# Nanobody substitutions against a DUF86 domain-containing protein

The target is a DUF86 domain-containing protein from Micrococcales.

Target sequence: MPALLADIARFAASARRVTARGHARFVDPDDDEQRRIARSLVVDLSSAADRLPASFRDARPEIDWSGIRAVRNYVAHDYDGTDMEVLWRVVAVEFPRIADALSA

Starting nanobody, numbered sequentially along the chain: QVQLQESGGGLVQAGGSLRLSCAVSGIILSNYNMYWYRQAPGKQRELVAIIQIDGGTTYADSAKGRFTISRDNTKNTVYLQMDNLKPEDTAVYYCNAARFLEDYWGQGTQVTVSS

Predicted starting complex, target first:
Amino acid sequence: MPALLADIARFAASARRVTARGHARFVDPDDDEQRRIARSLVVDLSSAADRLPASFRDARPEIDWSGIRAVRNYVAHDYDGTDMEVLWRVVAVEFPRIADALSA
Amino acid sequence: QVQLQESGGGLVQAGGSLRLSCAVSGIILSNYNMYWYRQAPGKQRELVAIIQIDGGTTYADSAKGRFTISRDNTKNTVYLQMDNLKPEDTAVYYCNAARFLEDYWGQGTQVTVSS
């Protein structure tokens, strides 16, 4: 469990770096680098969260565990159309909030 | 059915103020992060302000010190107070409610700032 929490913190730190590079770069139609990083972070952070013990997750119902799983499934299954604004908000707002909640 | 309805836009002289409202129905506002975006013709949509579920606020550099996002959970309404308006603030302003895959948009309200 400590290793999974450390992984989540590391992925959230990467999400903060993507965010710091700015929304304009994130949505640039000619440069998809940040969106590719973000898709990878969605998969990685969500998979680490799923591997946490069920008792740990059940003790923290204020975290939207089903929302985390849903966004992973969306990214994994939608070849044409991961909505870049959904992806941005997950990386810029949701993931940092989750990491902060878990470090408390 | 979730609906977001922006209002309060219009024509204003530079240096003036406007208060935008976003009335929300079909969801409980306090369960969502709320956003204001804007888009000028021929430009990319840009983020203006965020109010998070916990009340934390974040502003784009272009809005800092001039704009204030707030919400009233009893009225299920989000606000954007815009002060010291500049012609560069001319755009359609959009309200957005989001949480993971949940993503709801209003139709926008036009703000026009004349010199």

All structures and effects described here come from a structure prediction model rather than measurement, and real binding may differ.

## Ala98 to Asp, Asp103 to Tyr

Problem: What happens when the binder's CDR3 loop changes Ala98 to Asp and Asp103 to Tyr?

Solution: Predicted affinity falls, so the starting design remains the current lead. Binder Ala98 rests against target Arg89, while binder Asp103 forms a salt bridge with that arginine, touches target Val86 and lies near the like-charged target Asp83. The mutant cannot be placed reliably, but losing the bridge may outweigh any relief from repulsion.

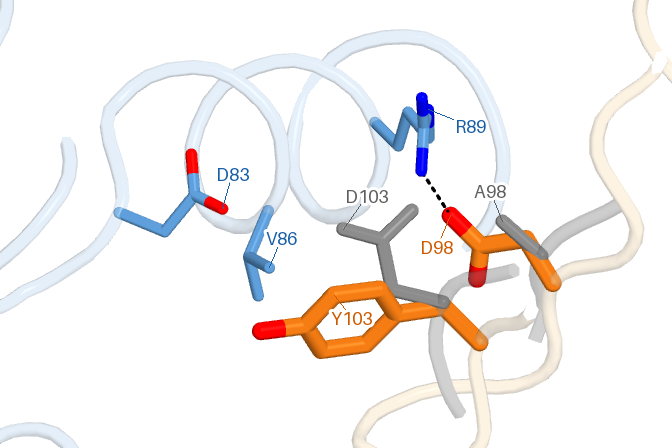
Ala98 to Asp and Asp103 to Tyr, with old side chains gray, new ones orange, and target Asp83, Val86 and Arg89 blue. These views use one predicted model apiece and draw its polar contacts as dashes; the discussion ignores those that don't recur across predictions.

## Arg99 to Lys, Phe100 to Ser

Problem: How does CDR3 respond to Arg99 to Lys with Phe100 to Ser?

Solution: The mutant is a poorer predicted binder. In the current lead, Arg99 pairs with target Asp64, and Phe100 lies against target Asp64, Gly67, Ile68, Val71, Glu94 and Ile98. The new contacts are uncertain, but lysine keeps the charge, whereas a small, polar serine probably leaves this partly hydrophobic patch uncovered.

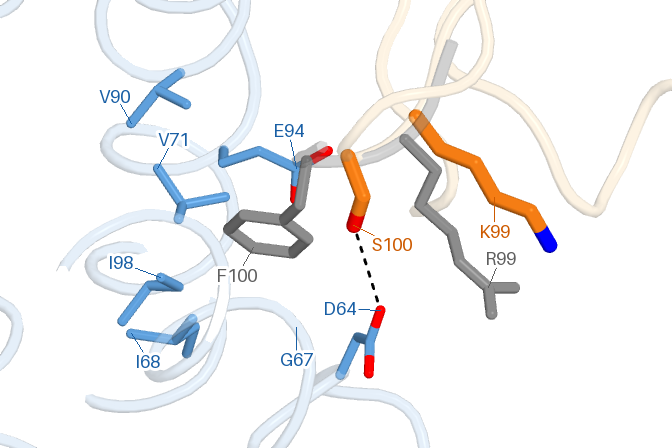
Arg99 to Lys and Phe100 to Ser, with target Asp64, Ile68, Val71 and Glu94.

## Leu101 to Trp, Asp103 to Lys

Problem: What follows from Leu101 to Trp and Asp103 to Lys, both in CDR3?

Solution: Weaker binding is expected, and no dependable pose emerges. Binder Leu101 normally meets Ala70, Val71 and Tyr74 on a target helix, where tryptophan may be too bulky. Lysine also replaces a salt-bridge partner of target Arg89 with a like charge, so either substitution could be responsible.

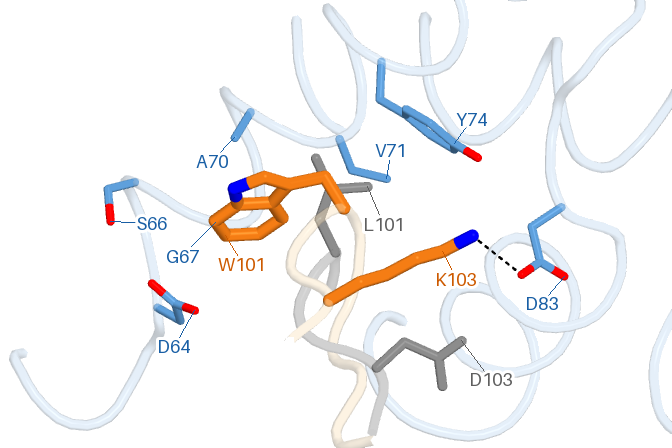
Leu101 to Trp and Asp103 to Lys, with target Ala70, Val71, Tyr74 and Asp83.

## Tyr35 to Glu, Ala98 to Leu

Problem: How does the binder fare with Tyr35 to Glu in CDR1 and Ala98 to Leu in CDR3?

Solution: Its predicted affinity falls. Both original residues touch target Arg89, and the tyrosine also reaches target Val93. Glutamate could attract the arginine but offers less packing surface, and leucine may crowd the space that alanine occupies. The modelled complex is too uncertain to confirm either idea.

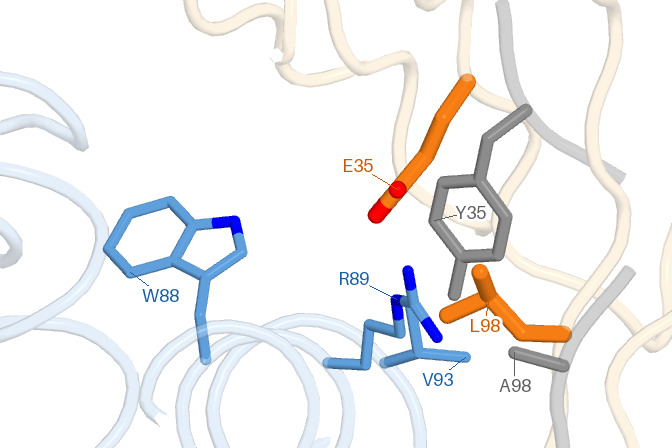
Tyr35 to Glu and Ala98 to Leu, with target Trp88, Arg89 and Val93.

## Ile53 to Tyr, Ala98 to Gln, Phe100 to Thr

Problem: What does Ile53 to Tyr in CDR2 do alongside Ala98 to Gln and Phe100 to Thr in CDR3?

Solution: The result is a poorer predicted binder with no clear placement. Binder Ile53 originally leans on target Arg97, and whether tyrosine does so is unknown. Glutamine may be too large beside target Arg89, and threonine too short to replace the ring against target Ile68 and Ile98.

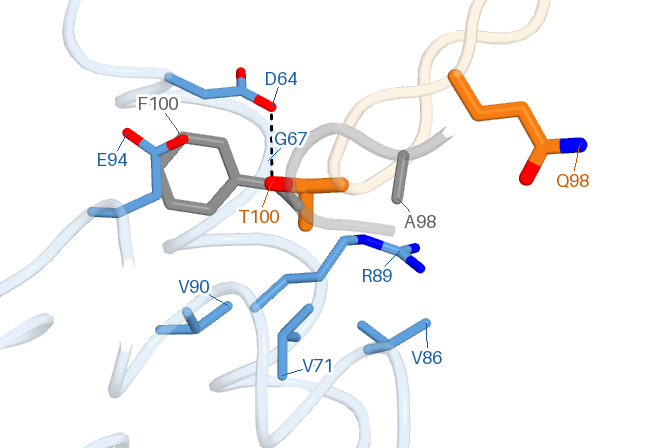
Ala98 to Gln and Phe100 to Thr, with target Val71, Arg89 and Glu94.

## Gln52 to Asn, Arg99 to Glu, Phe100 to Leu

Problem: What is the effect of Gln52 to Asn in CDR2, with Arg99 to Glu and Phe100 to Leu in CDR3?

Solution: This mutant is expected to be a weaker binder. Its contacts are unresolved, but asparagine may fall short of target Val93 and Arg97, which glutamine reaches. Glutamate could repel target Asp64, the arginine's former partner. Leucine stays hydrophobic, though its branched shape may fit the phenylalanine's site less well.

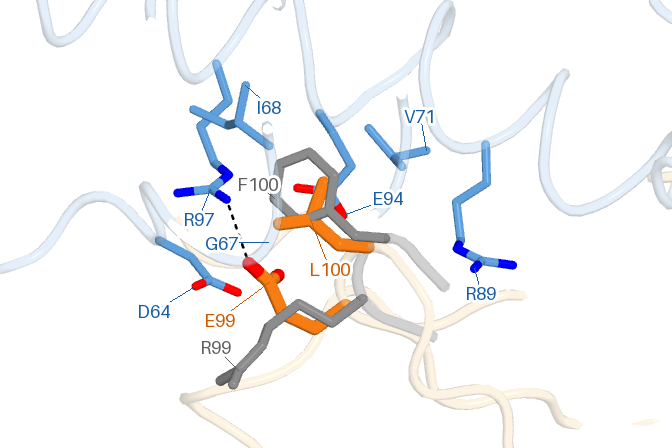
Arg99 to Glu and Phe100 to Leu, with target Asp64, Ile68 and Glu94.

## Arg99 to His, Leu101 to Ile

Problem: Where do Arg99 to His and Leu101 to Ile in CDR3 leave the binder?

Solution: Predicted affinity is about the same, and the starting design stays the current lead. Binder His99 trades the salt bridge with target Asp64 for hydrogen bonds to target Asp64 and Glu94. Isoleucine keeps leucine's contacts with target Ala70, Val71 and Tyr74, so both replacements appear to do comparable work.

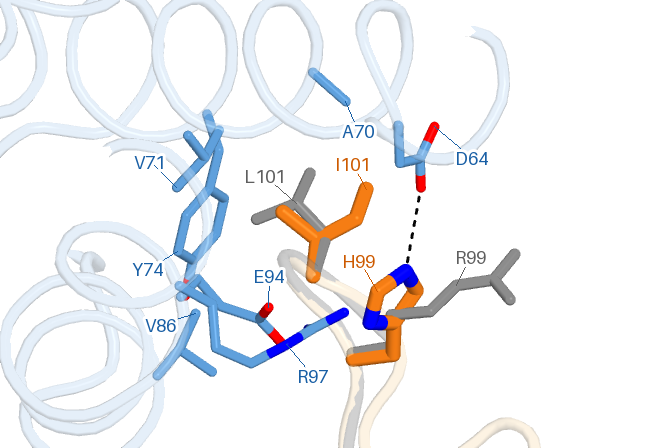
Arg99 to His and Leu101 to Ile, with target Asp64, Ala70, Val71, Tyr74 and Glu94.

## Tyr35 to Thr, Ile50 to Gln, Arg99 to Lys

Problem: What comes of one substitution in each CDR: Tyr35 to Thr, Ile50 to Gln and Arg99 to Lys?

Solution: Predicted affinity drops, and the binder's position becomes uncertain. Binder Tyr35 rests on target Val93 and binder Ile50 grazes it, so the replacements may offer that valine too little hydrophobic surface. Lysine might also pair with target Asp64 less well than arginine does.

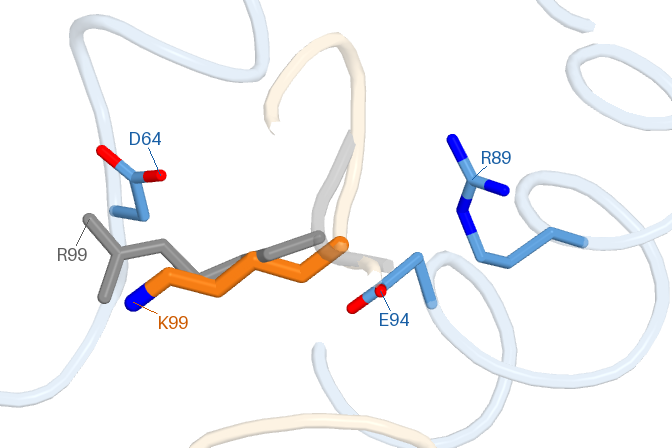
Arg99 to Lys, with target Asp64, Arg89 and Glu94.

## Asn33 to Phe, Phe100 to Asn

Problem: What if CDR1 and CDR3 swap side chains, through Asn33 to Phe and Phe100 to Asn?

Solution: The swap gives a poorer predicted binder, without a trustworthy pose. Phenylalanine's side chain cannot replace the hydrogen bond from binder Asn33 to target Glu94. In turn, polar asparagine seems ill suited to the hydrophobic surface of target Ile68, Val71 and Ile98.

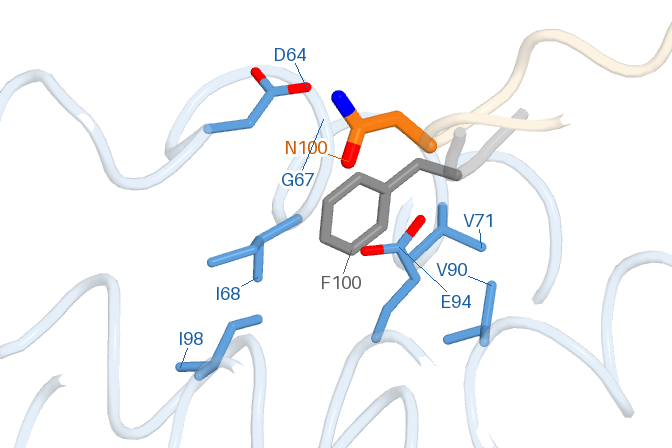
Phe100 to Asn, overlaid on the current lead's pose, with target Ile68, Val71, Glu94 and Ile98.

## Gly56 to Thr, Phe100 to Met

Problem: How do Gly56 to Thr in CDR2 and Phe100 to Met in CDR3 affect the design?

Solution: Predicted affinity rises, and this mutant becomes the current lead. Binder Met100 keeps the contacts with target Gly67, Ile68, Val71, Glu94 and Ile98 and a backbone hydrogen bond to Glu94, giving up only target Asp64. Its flexible, unbranched hydrophobic chain may adapt to the patch better than a rigid ring. Binder position 56 makes no lasting target contact before or after, although an indirect contribution remains possible.

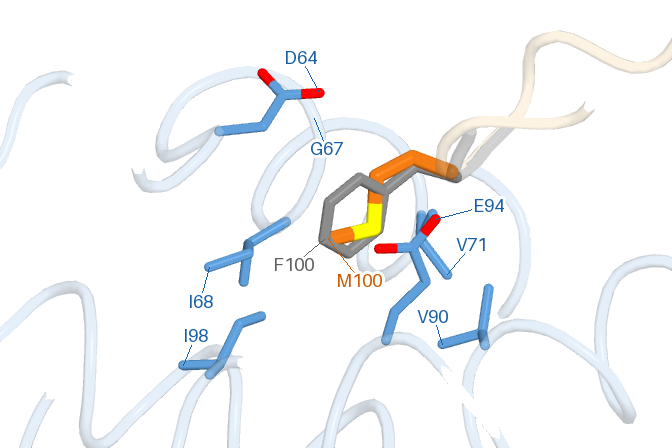
Phe100 to Met, with target Gly67, Ile68, Val71, Glu94 and Ile98.

## Tyr35 to Phe, Leu101 to Gln

Problem: What happens with Tyr35 to Phe in CDR1 and Leu101 to Gln in CDR3?

Solution: The mutant is expected to be a far weaker binder. Phenylalanine removes only a hydroxyl from the ring beside target Arg89 and Val93, while glutamine brings a polar amide to the hydrophobic site at target Ala70, Val71 and Tyr74. The latter looks more disruptive, but the effects cannot be separated and the new geometry is unclear.

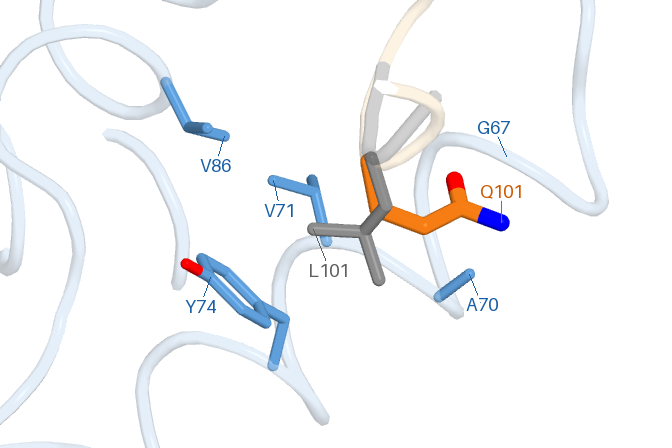
Leu101 to Gln, with target Ala70, Val71 and Tyr74.

## Asn96 to Arg, Leu101 to Met

Problem: How does CDR3 take Asn96 to Arg together with Leu101 to Met?

Solution: Predicted affinity falls sharply, leaving no credible pose. Binder Asn96 hydrogen-bonds to target Arg89 in the current lead, and a second arginine there could both crowd and repel it. Methionine is hydrophobic but may lack the branched shape that suits target Ala70, Val71 and Tyr74.

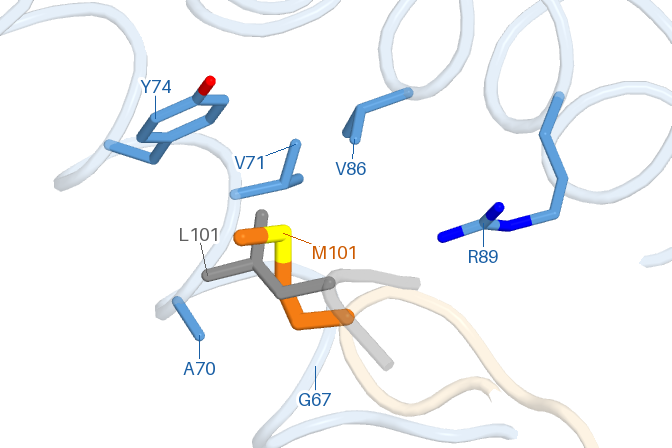
Leu101 to Met, with target Ala70, Val71, Tyr74 and Arg89.

## Gln52 to Glu, Ile53 to Arg

Problem: What do two new charges in CDR2, from Gln52 to Glu and Ile53 to Arg, bring?

Solution: The mutant is a better predicted binder, and both substitutions carry forward. Binder Gln52 touched only target Val93 in the preceding lead. Glutamate keeps that contact and adds packing and a salt bridge with target Arg97, a plausible source of the gain. Binder position 53 goes from brushing target Arg97 to brushing target Glu62, and its share is unknown.

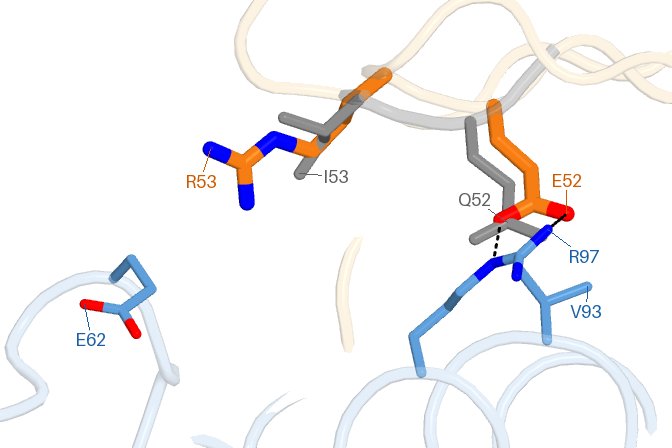
Gln52 to Glu and Ile53 to Arg, with target Glu62, Val93 and Arg97.

## Tyr35 to His, Ile50 to Val

Problem: What results from Tyr35 to His in CDR1 and Ile50 to Val in CDR2?

Solution: Much weaker binding is expected. Both substitutions shrink side chains next to target Val93, which may loosen the packing there, and histidine also changes the ring offered to target Arg89. With the mutant's placement unresolved, the contacts do not explain so large a loss.

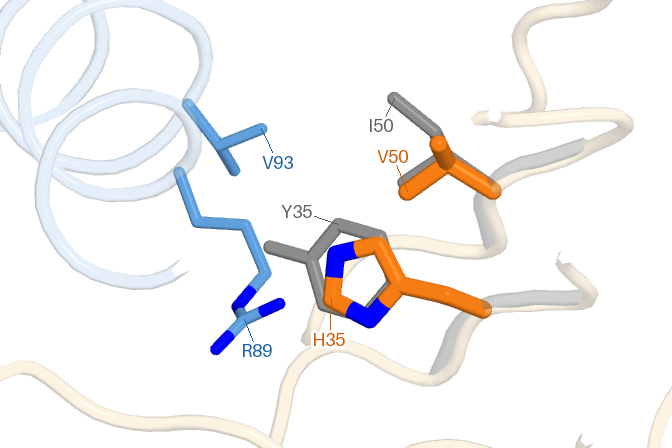
Tyr35 to His and Ile50 to Val, overlaid on the current lead's pose, with target Arg89 and Val93.

## Ala98 to Tyr, Leu101 to Phe

Problem: How do two aromatic substitutions in CDR3, Ala98 to Tyr and Leu101 to Phe, play out?

Solution: They make a far poorer predicted binder, with uncertain contacts. Tyrosine needs much more room than alanine beside target Arg89. A flat phenyl ring may also fit target Ala70, Val71 and Tyr74 less well than leucine, so crowding at either site could displace the loop.

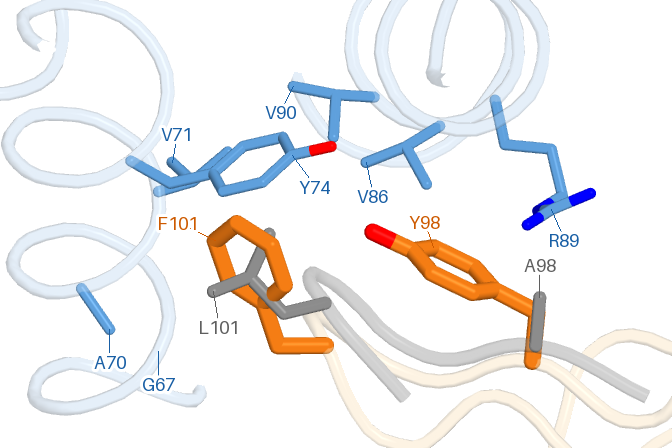
Ala98 to Tyr and Leu101 to Phe, with target Ala70, Val71, Tyr74 and Arg89.

## Tyr35 to Gly, Asp103 to Glu

Problem: What follows from Tyr35 to Gly in CDR1 and Asp103 to Glu in CDR3?

Solution: Predicted affinity falls steeply, and the complex is no longer well defined. Glycine removes the whole side chain that met target Arg89 and Val93, and may loosen the binder's backbone. Glutamate keeps the negative charge, but its extra length could misalign the salt bridge to target Arg89.

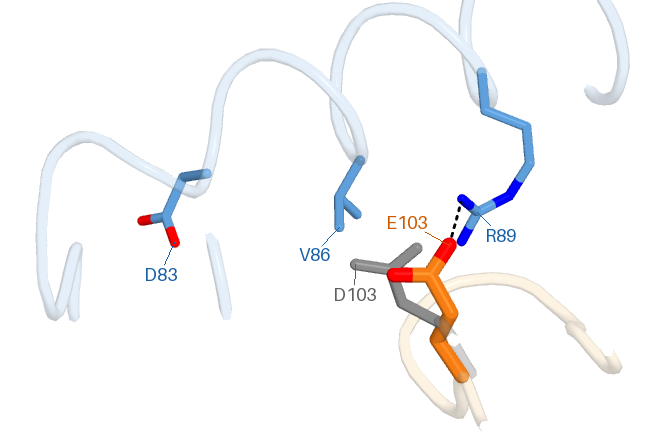
Asp103 to Glu, with target Asp83, Val86 and Arg89.

## Tyr35 to Asn, Glu52 to Phe

Problem: How does the design respond to Tyr35 to Asn in CDR1 and Glu52 to Phe in CDR2?

Solution: It is expected to be a weaker binder. Binder Asn35 loses the tyrosine's hold on target Arg89 and Val93, while binder Phe52 lies against target Arg97 without the salt bridge or the Val93 contact.

The pose shifts, and binder Tyr37 loses its hydrogen bonds to target Glu85 and Arg89. Binder Arg53 gains a salt bridge to target Glu94, and binder Arg99 gains hydrogen bonds to target Ser66 and Arg89, but these apparently do not compensate.

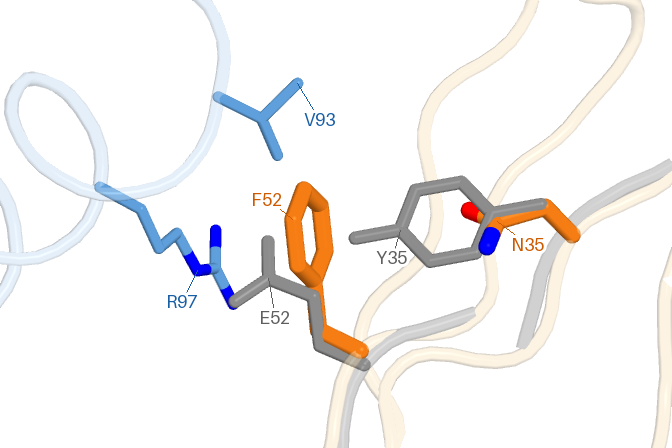
Tyr35 to Asn and Glu52 to Phe, with the old binder overlaid on the new pose beside target Val93 and Arg97.

## Ala98 to Gly, Leu101 to Ile

Problem: What is the effect of pairing Ala98 to Gly with Leu101 to Ile in CDR3?

Solution: Predicted affinity rises, and both substitutions join the current lead. Binder Ile101 retains the contacts with target Ala70, Val71 and Tyr74, while binder Gly98 leaves target Arg89 and only grazes target Glu94. Binder Asn96 loses its hydrogen bond to target Arg89, and binder Met100 its contact with target Val71.

These contacts do not explain the gain. Isoleucine with His99 made little difference earlier, which hints that glycine lets the loop settle more comfortably.

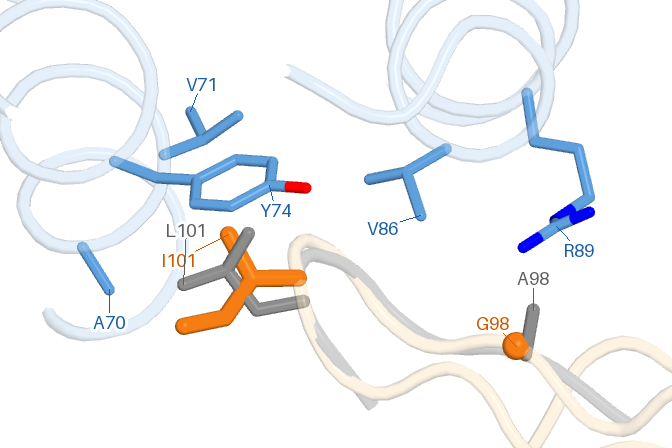
Ala98 to Gly and Leu101 to Ile, with target Ala70, Val71, Tyr74 and Arg89.

## Ile28 to Thr, Asn33 to Ile, Tyr35 to Leu

Problem: What happens when CDR1 receives Ile28 to Thr, Asn33 to Ile and Tyr35 to Leu?

Solution: The mutant is expected to be a stronger binder, and all three substitutions are kept. Binder Ile33 exchanges a hydrogen bond to target Glu94 for packing against target Arg89, Val93 and Glu94. It may take over the tyrosine's role, since binder Leu35 only skims Arg89. Binder position 28 has no consistent target contact in either form.

Target Arg89 also loses its hydrogen bond to binder Tyr37 and gains bonds to the backbone of binder Met100 and Glu102, which may help anchor CDR3.

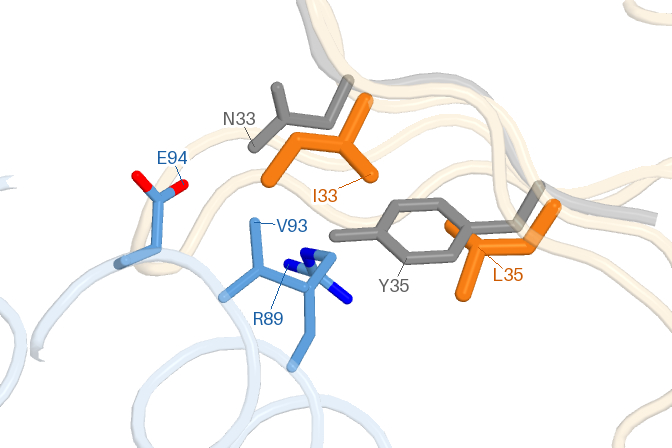
Asn33 to Ile and Tyr35 to Leu, with target Arg89, Val93 and Glu94.

## What this target wants from a binder

That last mutant is the best overall, and a far better predicted binder than the starting design. It carries Thr28, Ile33, Leu35, Glu52, Arg53, Thr56, Gly98, Met100 and Ile101.

Final sequence: QVQLQESGGGLVQAGGSLRLSCAVSGITLSNYIMLWYRQAPGKQRELVAIIERDGTTTYADSAKGRFTISRDNTKNTVYLQMDNLKPEDTAVYYCNAGRMIEDYWGQGTQVTVSS

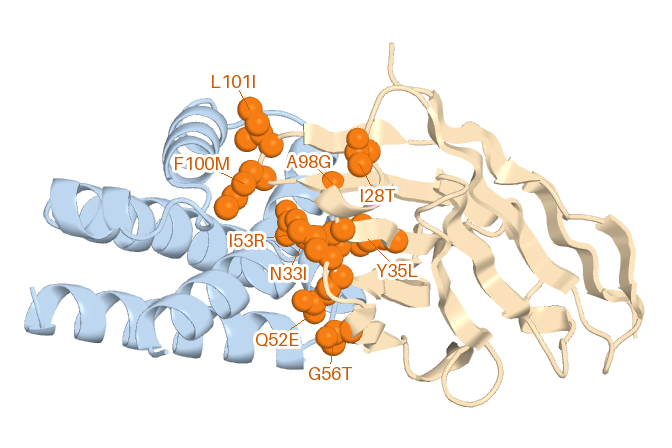
The final complex, with the target pale blue, the binder pale orange and the side chains that differ from the start as orange spheres.

Because substitutions always came in groups, the preferences at single positions are inferences. In CDR3, the predictions favor a flexible hydrophobic methionine at 100, against target Asp64, Gly67 and Glu94, and a branched isoleucine or leucine at 101, against target Ala70, Val71 and Tyr74. Around target Arg89, they favor a very small residue at binder position 98, a salt bridge from binder Asp103 and hydrogen bonds from the CDR3 backbone.

In the other loops, they favor hydrophobic cover for target Val93 from binder Ile33 and Ile50, with Leu35 alongside. Charges are matched nearby, binder Glu52 with target Arg97 and binder Arg53 with target Glu94. The binder's unchanged framework completes the interface: its Tyr37, Arg45 and Trp105 meet target Glu85, its Leu47 rests on target His23 and Trp88, and its Gln44 hydrogen-bonds to the backbone of target Val27.

On the binder, the predictions argue against larger residues at 98, small polar ones at 100, aromatic or unbranched ones at 101, positive charge at 96 and replacement of Asp103. They also favor caution at position 35, where giving up tyrosine accompanies a gain only when leucine arrives together with Ile33 and Thr28.